User: The target is a DUF6894 family protein from Aureimonas sp. SK2: MPRFFFHLFDGSEVVSDPEGMELAGLCEAKTEARADCRGFAVEELRSGRPFPIWSAVEICDGDGRVVHREWCRSLIPMTPIDHLRDPVAAEDAQRQAARGSRPGAGS

The starting antibody Fv, with each chain numbered sequentially: VH: EVQLVESGGGLVQPKGSLKLSCAASGFTFSDYIMNWVRQAPGKGLEWVARIETKKQLYVTYYADSVKDRFTISRDDSQSMLYLQMNNLKTEDTAMYYCVRGGKSYWGQGTSVTVSS VL: DIQMTQSPASLSASVGETVTITCRASGNIDVRLAWFQQKQGKSPQLLVYNANTLGDGVPSRFSGSGSGTQYSLKINSLQPEDFGSYYCQHISVFSHTFGGGTKLEIK

Co-folded model of the target and the binder:
């Protein structure tokens, strides 16, 4: 089975996945990336920080190619009202306070 | 208070070696990715190396300009970050900064001059 | 490897003016970009991460924008403390690349 690597981009830093996971294909890898995004988003919210709308899990294959990027904002259902398109990132809500250690954000 | 204090800089001849240290305090060092970033006199910033945590198996990454010459390492029990620099070149002359992951915390830097 | 081209290399402006600094990446970096400010004789400070998200304590007169290969840092209503050098940085799993920098000087 191919091996996929799940790297977290959580701002000004990247947290790499050195071991990866053997999965049947890209569909299963996307499911894992979405779970990683969910775990990260839960930790951000538990810590009093805003939902990480601009953070992502990047999936690499065994050849080091980026095959997919799973944005944490994808956890938010799409609606006819696009209230998440405009500068939520400009609001301090993104500022306010598992897969592994997060640089500078760990509390 | 987060503090990062670099040391070990100095004057060294080309092809020489030098080991930089960074003493960390005010946070749980073992939880954080650590970086070295350098700045040549009057020039811009250049990332040098990154070392991740035990959870990421202490994986390391290097800029192409220093690969195979420099080695980043850490001692989590002493809260120390290191940069072993071998086969030094004049273009390695710079201020070297210890930088915590997330890059909100930088040390004051230690100066390295490679000159005959 | 992604190369970052930052412009202008230097810029003179008066207090109260609005300035824009740009970075162009040699390939798509999908908002994996940070901005840093360095005042003379000091260590750099994080301004923006994820291309558009302000760091803690950064005044709202700073804003980041862009997508794909083109990114900008805008400083509205320039203040005396804003003079110094500015750097963009691309963040990837395998390397971190700074732009060449922009020196912002008082006119």
């Amino acid at each position: 089975m191919p091996r996929f690597f799940f790297h977290l981009f959580d701002g000004s830093e990247v947290v790499s996945d050195p071991e990866g996971m053997e999965l049947a294909g890209l569909c299963e890898a996307k499911t894992e990336a979405r779970a990683d995004c969910r775990g990260f988003a839960v930790e951000e919210l538990r810590s009093g920080r805003p939902f990480p709308i601009w953070s992502a899990v990047e999936i690499c294959d065994g050849d080091g190619r980026v095959v997919h990027r799973e944005w944490c904002r994808s956890l938010i259902p799409m609606t006819p009202i696009d209230h998440l398109r405009d500068p939520v990132a400009a609001e301090d809500a993104q500022r306010q306070a598992a897969r592994g250690s997060r640089p500078g954000a760990g509390s | 208070e987060v503090q990062l204090v670099e040391s070990g800089g100095g004057l060294v001849q080309p092809k020489g070696s030098l080991k930089l240290s960074c003493a960390a305090s005010g946070f749980t060092f073992s939880d954080y990715i650590m970086n070295w970033v350098r700045q040549a006199p009057g020039k811009g910033l250049e990332w040098v190396a990154r070392i991740e945590t035990k959870k990421q198996l202490y994986v390391t990454y290097y800029a192409d300009s220093v690969k195979d010459r420099f080695t980043i390492s850490r001692d989590d029990s002493q809260s120390m970050l290191y940069l072993q620099m071998n086969n030094l070149k004049t273009e390695d002359t710079a201020m070297y900064y210890c930088v915590r992951g997330g890059k909100s915390y930088w040390g004051q830097g230690t100066s390295v001059t490679v000159s005959s | 490897d992604i190369q970052m081209t930052q412009s202008p290399a230097s810029l003179s402006a008066s207090v109260g003016e609005t300035v824009t600094i740009t970075c162009r990446a040699s390939g798509n970096i999908d908002v994996r970009l940070a901005w840093f400010q360095q005042k003379q004789g000091k260590s750099p400070q994080l301004l923006v991460y994820n291309a558009n998200t302000l760091g803690d304590g950064v005044p709202s007169r700073f804003s980041g924008s862009g997508s794909g290969t083109q990114y900008s840092l805008k400083i509205n209503s320039l203040q005396p403390e804003d003079f110094g050098s500015y750097y963009c940085q691309h963040i990837s799993v395998f390397s971190h690349t700074f732009g060449g920098g922009t020196k912002l000087e008082i006119k």

Reply: All structures and binding changes here are a computational model's predictions, not measurements.

User: What do heavy Y32Q and light G55S do?

Reply: The variant is superior by the score and becomes the incumbent. Heavy Tyr32 rested against target Gly104, whereas glutamine finds no lasting partner, and light position 55 has none either way. Elsewhere, light His96 gains a hydrogen bond to target Glu13, so the benefit may be indirect.

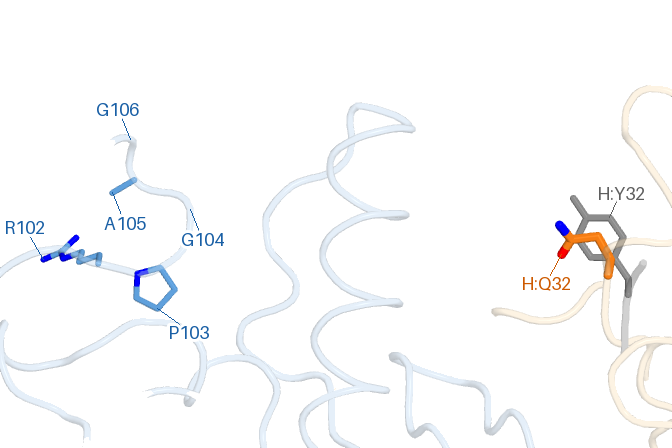
Heavy Y32Q near target Pro103 and Gly104, with the old side chain gray, the new orange and the target blue. Only one of the repeated predictions is pictured each time, with dashes for its possible hydrogen bonds; some don't hold up in repeat predictions, and the text doesn't count them.

User: What about heavy R50K with light N50Q, T53S and I91V?

Reply: Predicted affinity decreases sharply. Heavy Lys50 gains a salt bridge to target Glu13, and light Ser53 a hydrogen bond to target Trp54. However, heavy Lys103 loses its own Glu13 bridge, light Gln50 drops asparagine's bond to the target Gly11 backbone, and the smaller light Val91 leaves target Phe9 and Val14. The losses apparently outweigh the gains.

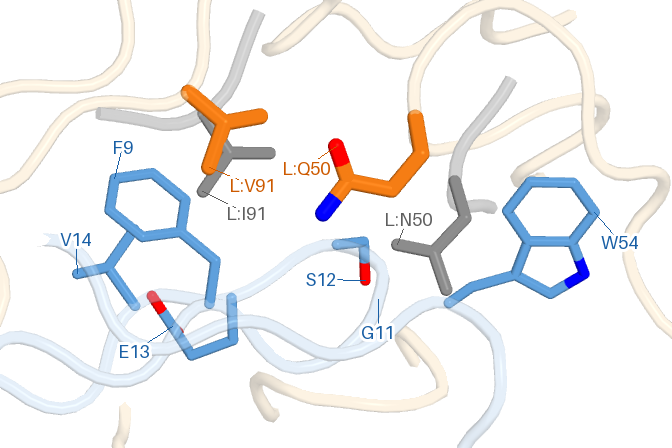
Light I91V and N50Q beside target Phe9, Gly11, Val14 and Trp54.

User: And heavy Q56I with light R32N?

Reply: These are expected to hurt badly, and the complex cannot be placed reliably. Heavy Gln56 touched target Val15, while light Arg32 lay against target Phe9 and formed a salt bridge with Glu58. Short, neutral asparagine cannot supply that bridge, which is one plausible cause.

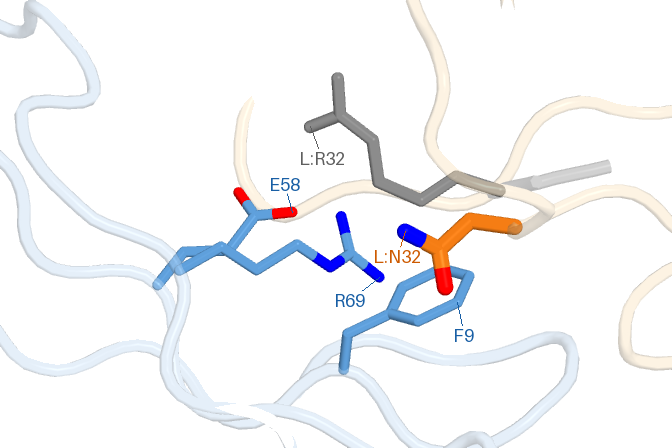
Light R32N overlaid on the incumbent's pose, near target Phe9, Glu58 and Arg69.

User: How does heavy Q32Y fare with light V31I, R32M and I91P?

Reply: It is far inferior by the score. The restored heavy tyrosine makes no lasting contact, though light Ile31 reaches target Trp54 as well as Trp71. Light Met32 still touches target Phe9 and Arg69 but has no charge for Glu58. Light Pro91 gives up target Phe9 and Val14, and heavy Lys103 loses its bonds to target Ser12 and Glu13.

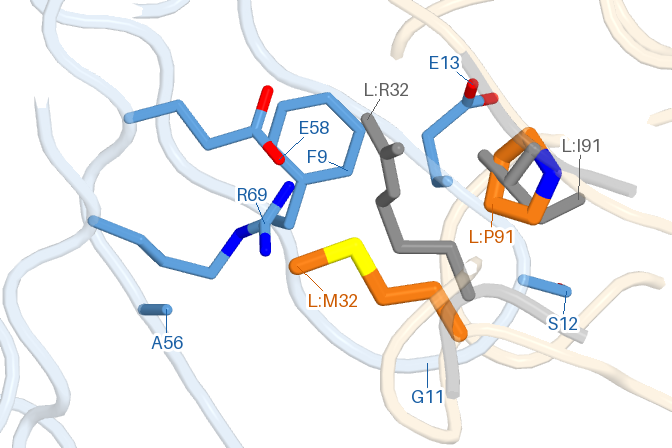
Light I91P and R32M among target Phe9, Ser12, Glu13, Glu58 and Arg69.

User: What happens with heavy I33L and G101D?

Reply: The pair is predicted to be very harmful, leaving no dependable binding geometry. Heavy Ile33 sat against target Glu13 and Val15, and leucine branches differently. Heavy Gly101 just grazed Glu13, so aspartate may bring both crowding and charge repulsion.

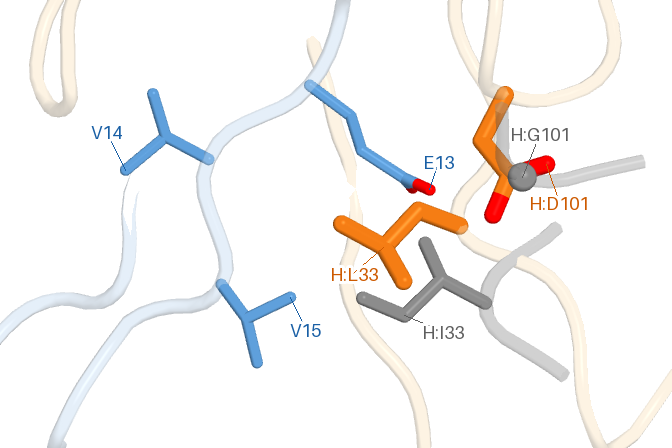
Heavy I33L and G101D beside target Glu13, Val14 and Val15.

User: Suppose we take heavy E52F and light N52I?

Reply: Predicted affinity decreases greatly, and the pose becomes uncertain. Heavy Glu52 hydrogen-bonded to both the backbone and side chain of target Ser16, which a phenyl ring cannot do. Light Asn52 leaned on target Trp54, so that change could also contribute.

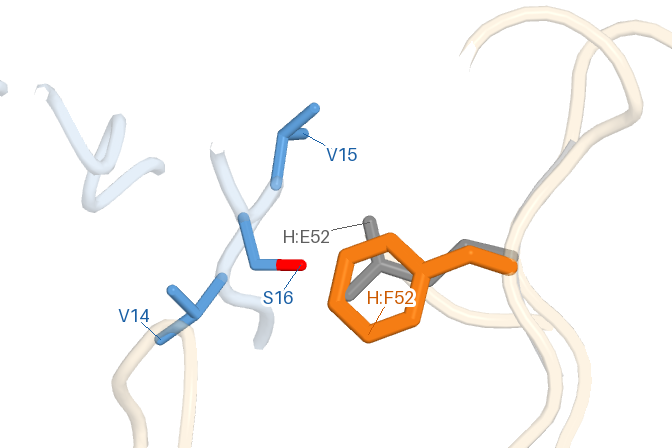
Heavy E52F superimposed on the incumbent's pose, by target Val15 and Ser16.

User: How about light L33V and H96S?

Reply: They are expected to hurt considerably. Light position 33 has no stable target contact before or after. Light His96 hydrogen-bonded to target Glu13, and the shorter serine does not.

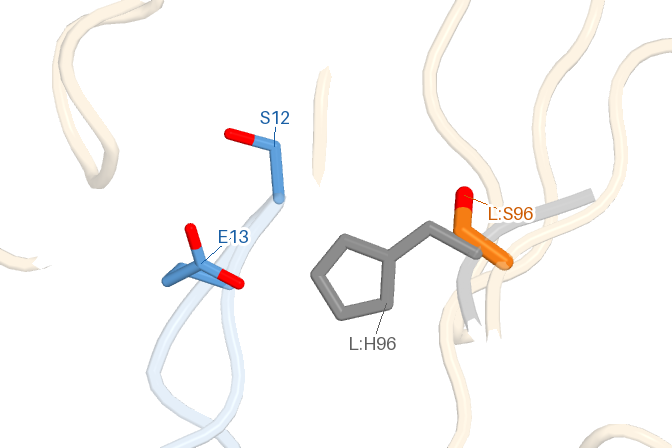
Light H96S near target Ser12 and Glu13.

User: And light L33I with I91L?

Reply: This is predicted to be harmless but no real gain, so the incumbent stays. Light Ile33 makes no lasting contact, and light Leu91 keeps target Ser12, Glu13 and Val14 while losing Phe9. The light His96 bond to Glu13 disappears here too, so its loss alone may not explain the previous result.

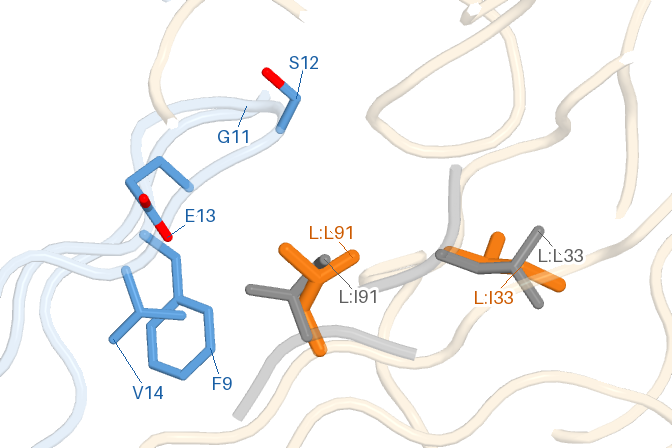
Light I91L and L33I, with target Phe9, Ser12, Glu13 and Val14.

User: What of heavy Q56Y and L57V with light L33A and T53L?

Reply: The score rates this far inferior, and no trustworthy pose emerges. Heavy Gln56 and Leu57 covered target Val15, Pro18 and Glu19, where a bulky ring and a shorter branch may fit poorly. The original light residues had little or no target contact. No single mutation can be blamed.

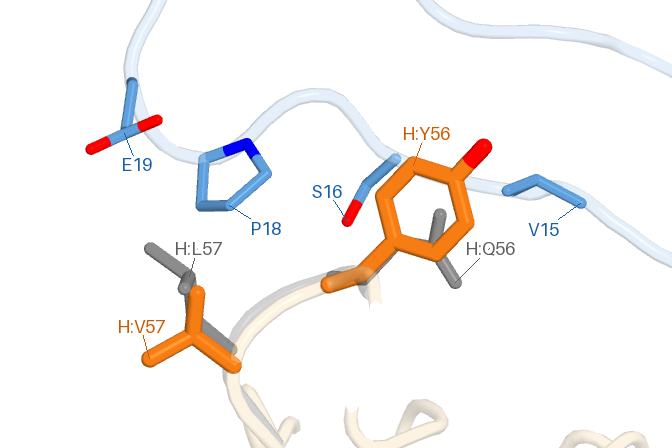
Heavy Q56Y and L57V laid over the incumbent's pose, near target Val15, Pro18 and Glu19.

User: What comes of heavy L57H and G102K with light R32K and S92N?

Reply: Predicted affinity increases, making this the incumbent. Heavy Gly102 offered a backbone bond to target Ser12. Lysine bonds through its backbone to Glu13 instead and adds a salt bridge to target Glu44, despite nearby Arg49. Heavy Gly101 takes over Ser12, while heavy Lys103 and Asn35 lose their bonds to this stretch.

Light Lys32 preserves the bridge to target Glu58 and lies more closely against it. Heavy His57 only skims target Pro18 and Glu19, which leucine contacted more fully, and light Asn92 brushes target Phe9 as well as Val14. The Glu44 bridge may drive the gain, but it is never tested alone.

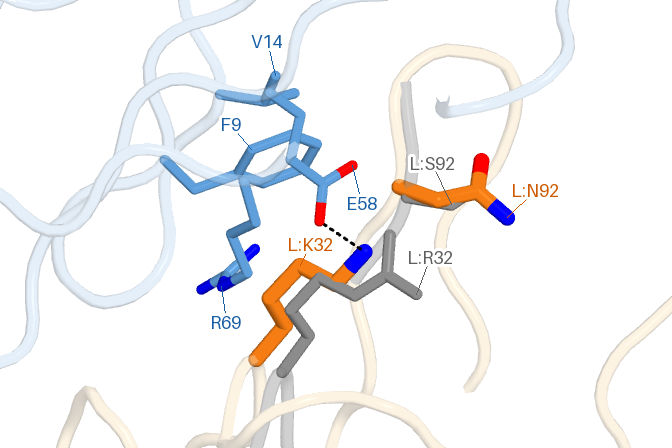
Light R32K and S92N beside target Phe9, Val14, Glu58 and Arg69.

User: What do heavy H57D and G101D do?

Reply: They are predicted to be strongly harmful, with the docking left unresolved. Heavy Gly101 bonded to target Ser12 through its backbone, and heavy His57 lay near target Glu19. Both aspartates would approach an acidic surface, so repulsion is a reasonable guess.

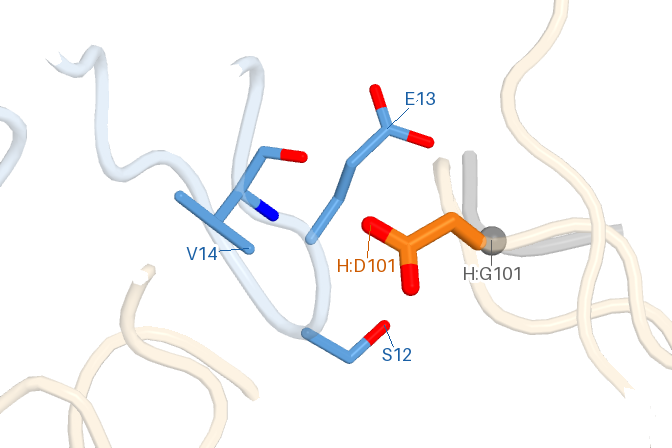
Heavy G101D overlaid on the incumbent's pose, by target Ser12, Glu13 and Val14.

User: And heavy K102R with light D30Y, Y49H and N92I?

Reply: Expect these to hurt greatly; the model finds no convincing arrangement. Arginine keeps the charge that heavy Lys102 offered target Glu44, but is bulkier. Light Asp30 lay against target Arg69, and tyrosine removes that complementary charge. Light Tyr49 touched target Gly11, while light Asn92 contributed little contact. The causes cannot be separated.

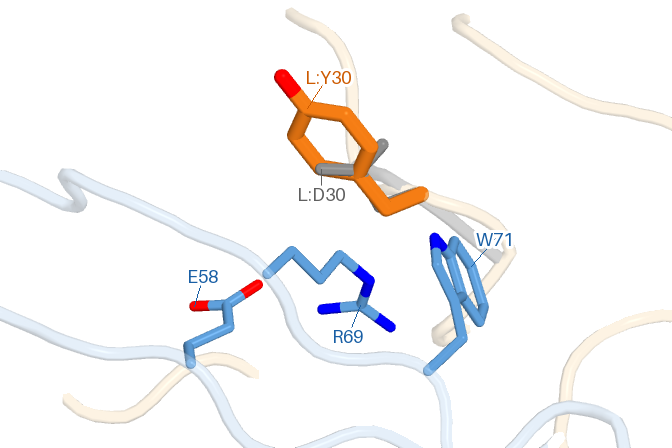
Light D30Y placed on the incumbent's pose, near target Glu58, Arg69 and Trp71.

User: How do heavy H57Y and K102E compare?

Reply: They are much inferior by the score, without a credible pose. Reversing the charge at heavy 102 would turn attraction to target Glu44 into repulsion. Tyrosine also adds bulk where heavy His57 only grazed target Pro18 and Glu19.

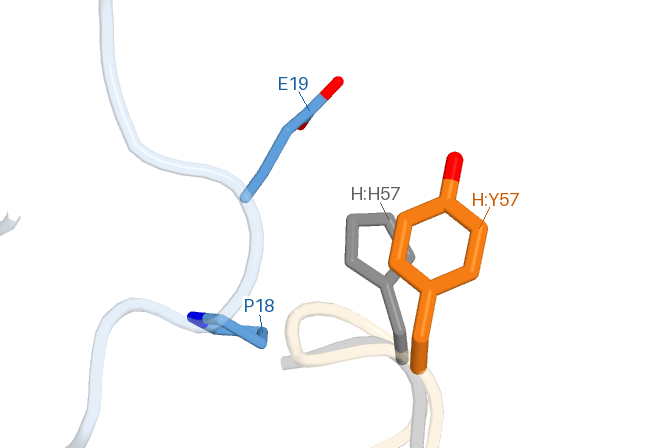
Heavy H57Y superimposed on the incumbent's pose, beside target Pro18 and Glu19.

User: What about heavy V59L with light D30E, V31I and T53Y?

Reply: Predicted affinity decreases steeply, and the binding mode is unclear. Heavy Val59 met target Pro18, while light Asp30, Val31 and Thr53 met target Arg69, Trp71 and, faintly, Trp54. Every replacement is larger, so crowding is possible, though the contacts do not establish it.

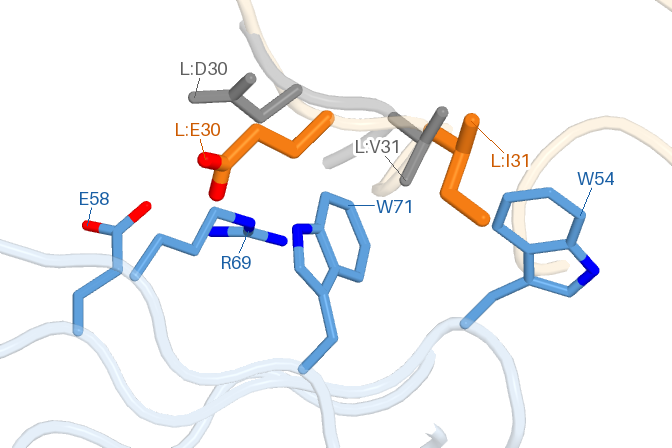
Light D30E and V31I laid over the incumbent's pose, near target Trp54, Arg69 and Trp71.

User: And heavy E52D with light Y49L?

Reply: This pair is predicted to be very harmful. The shorter heavy Asp52 keeps a hydrogen bond to the target Ser16 side chain but loses the backbone one. Light Leu49 touches target Ser12, where tyrosine touched Gly11. Heavy Gly101 loses its Ser12 bond and heavy Lys102 its Glu44 bridge. New contacts with target Val14 and Trp54 evidently fail to compensate.

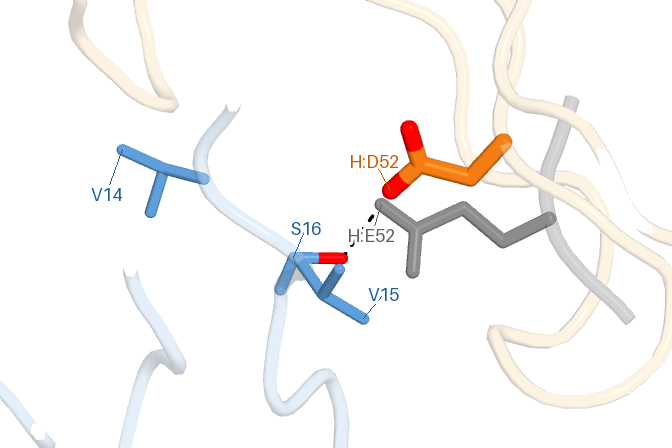
Heavy E52D beside target Val14, Val15 and Ser16.

User: Which design is best overall, and what does this target want?

Reply: The best carries heavy Y32Q, L57H and G102K with light R32K, G55S and S92N. It is superior to the start by the score, with a moderately confident predicted interface: VH: EVQLVESGGGLVQPKGSLKLSCAASGFTFSDQIMNWVRQAPGKGLEWVARIETKKQHYVTYYADSVKDRFTISRDDSQSMLYLQMNNLKTEDTAMYYCVRGKKSYWGQGTSVTVSS VL: DIQMTQSPASLSASVGETVTITCRASGNIDVKLAWFQQKQGKSPQLLVYNANTLSDGVPSRFSGSGSGTQYSLKINSLQPEDFGSYYCQHINVFSHTFGGGTKLEIK

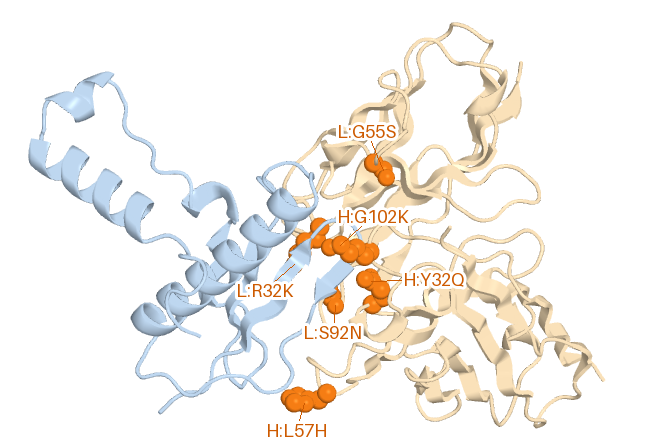
The whole final complex, with the target pale blue, the binder pale orange and side chains that differ from the start as orange spheres.

The predictions favor long, positive side chains facing the target's acids: lysine or arginine at light 32 for Glu58, and lysine at heavy 102 for Glu44. They favor hydrogen bonds to target Ser16 from heavy Glu52 and Tyr61, and to the Gly11 backbone from light Asn50, with glycine kept at heavy 101 beside Ser12.

Hydrophobic contact comes from heavy Ile33 on target Val15, light Val31 on Trp71, and light Val93 and Ile91 on Phe9, with leucine also tolerated at light 91.

Since the mutations come in groups, the cautions are inferences: avoid new acids at heavy 57, 101 and 102, neutral residues at light 32, smaller ones at light 91, and shortening heavy Glu52 or making it nonpolar.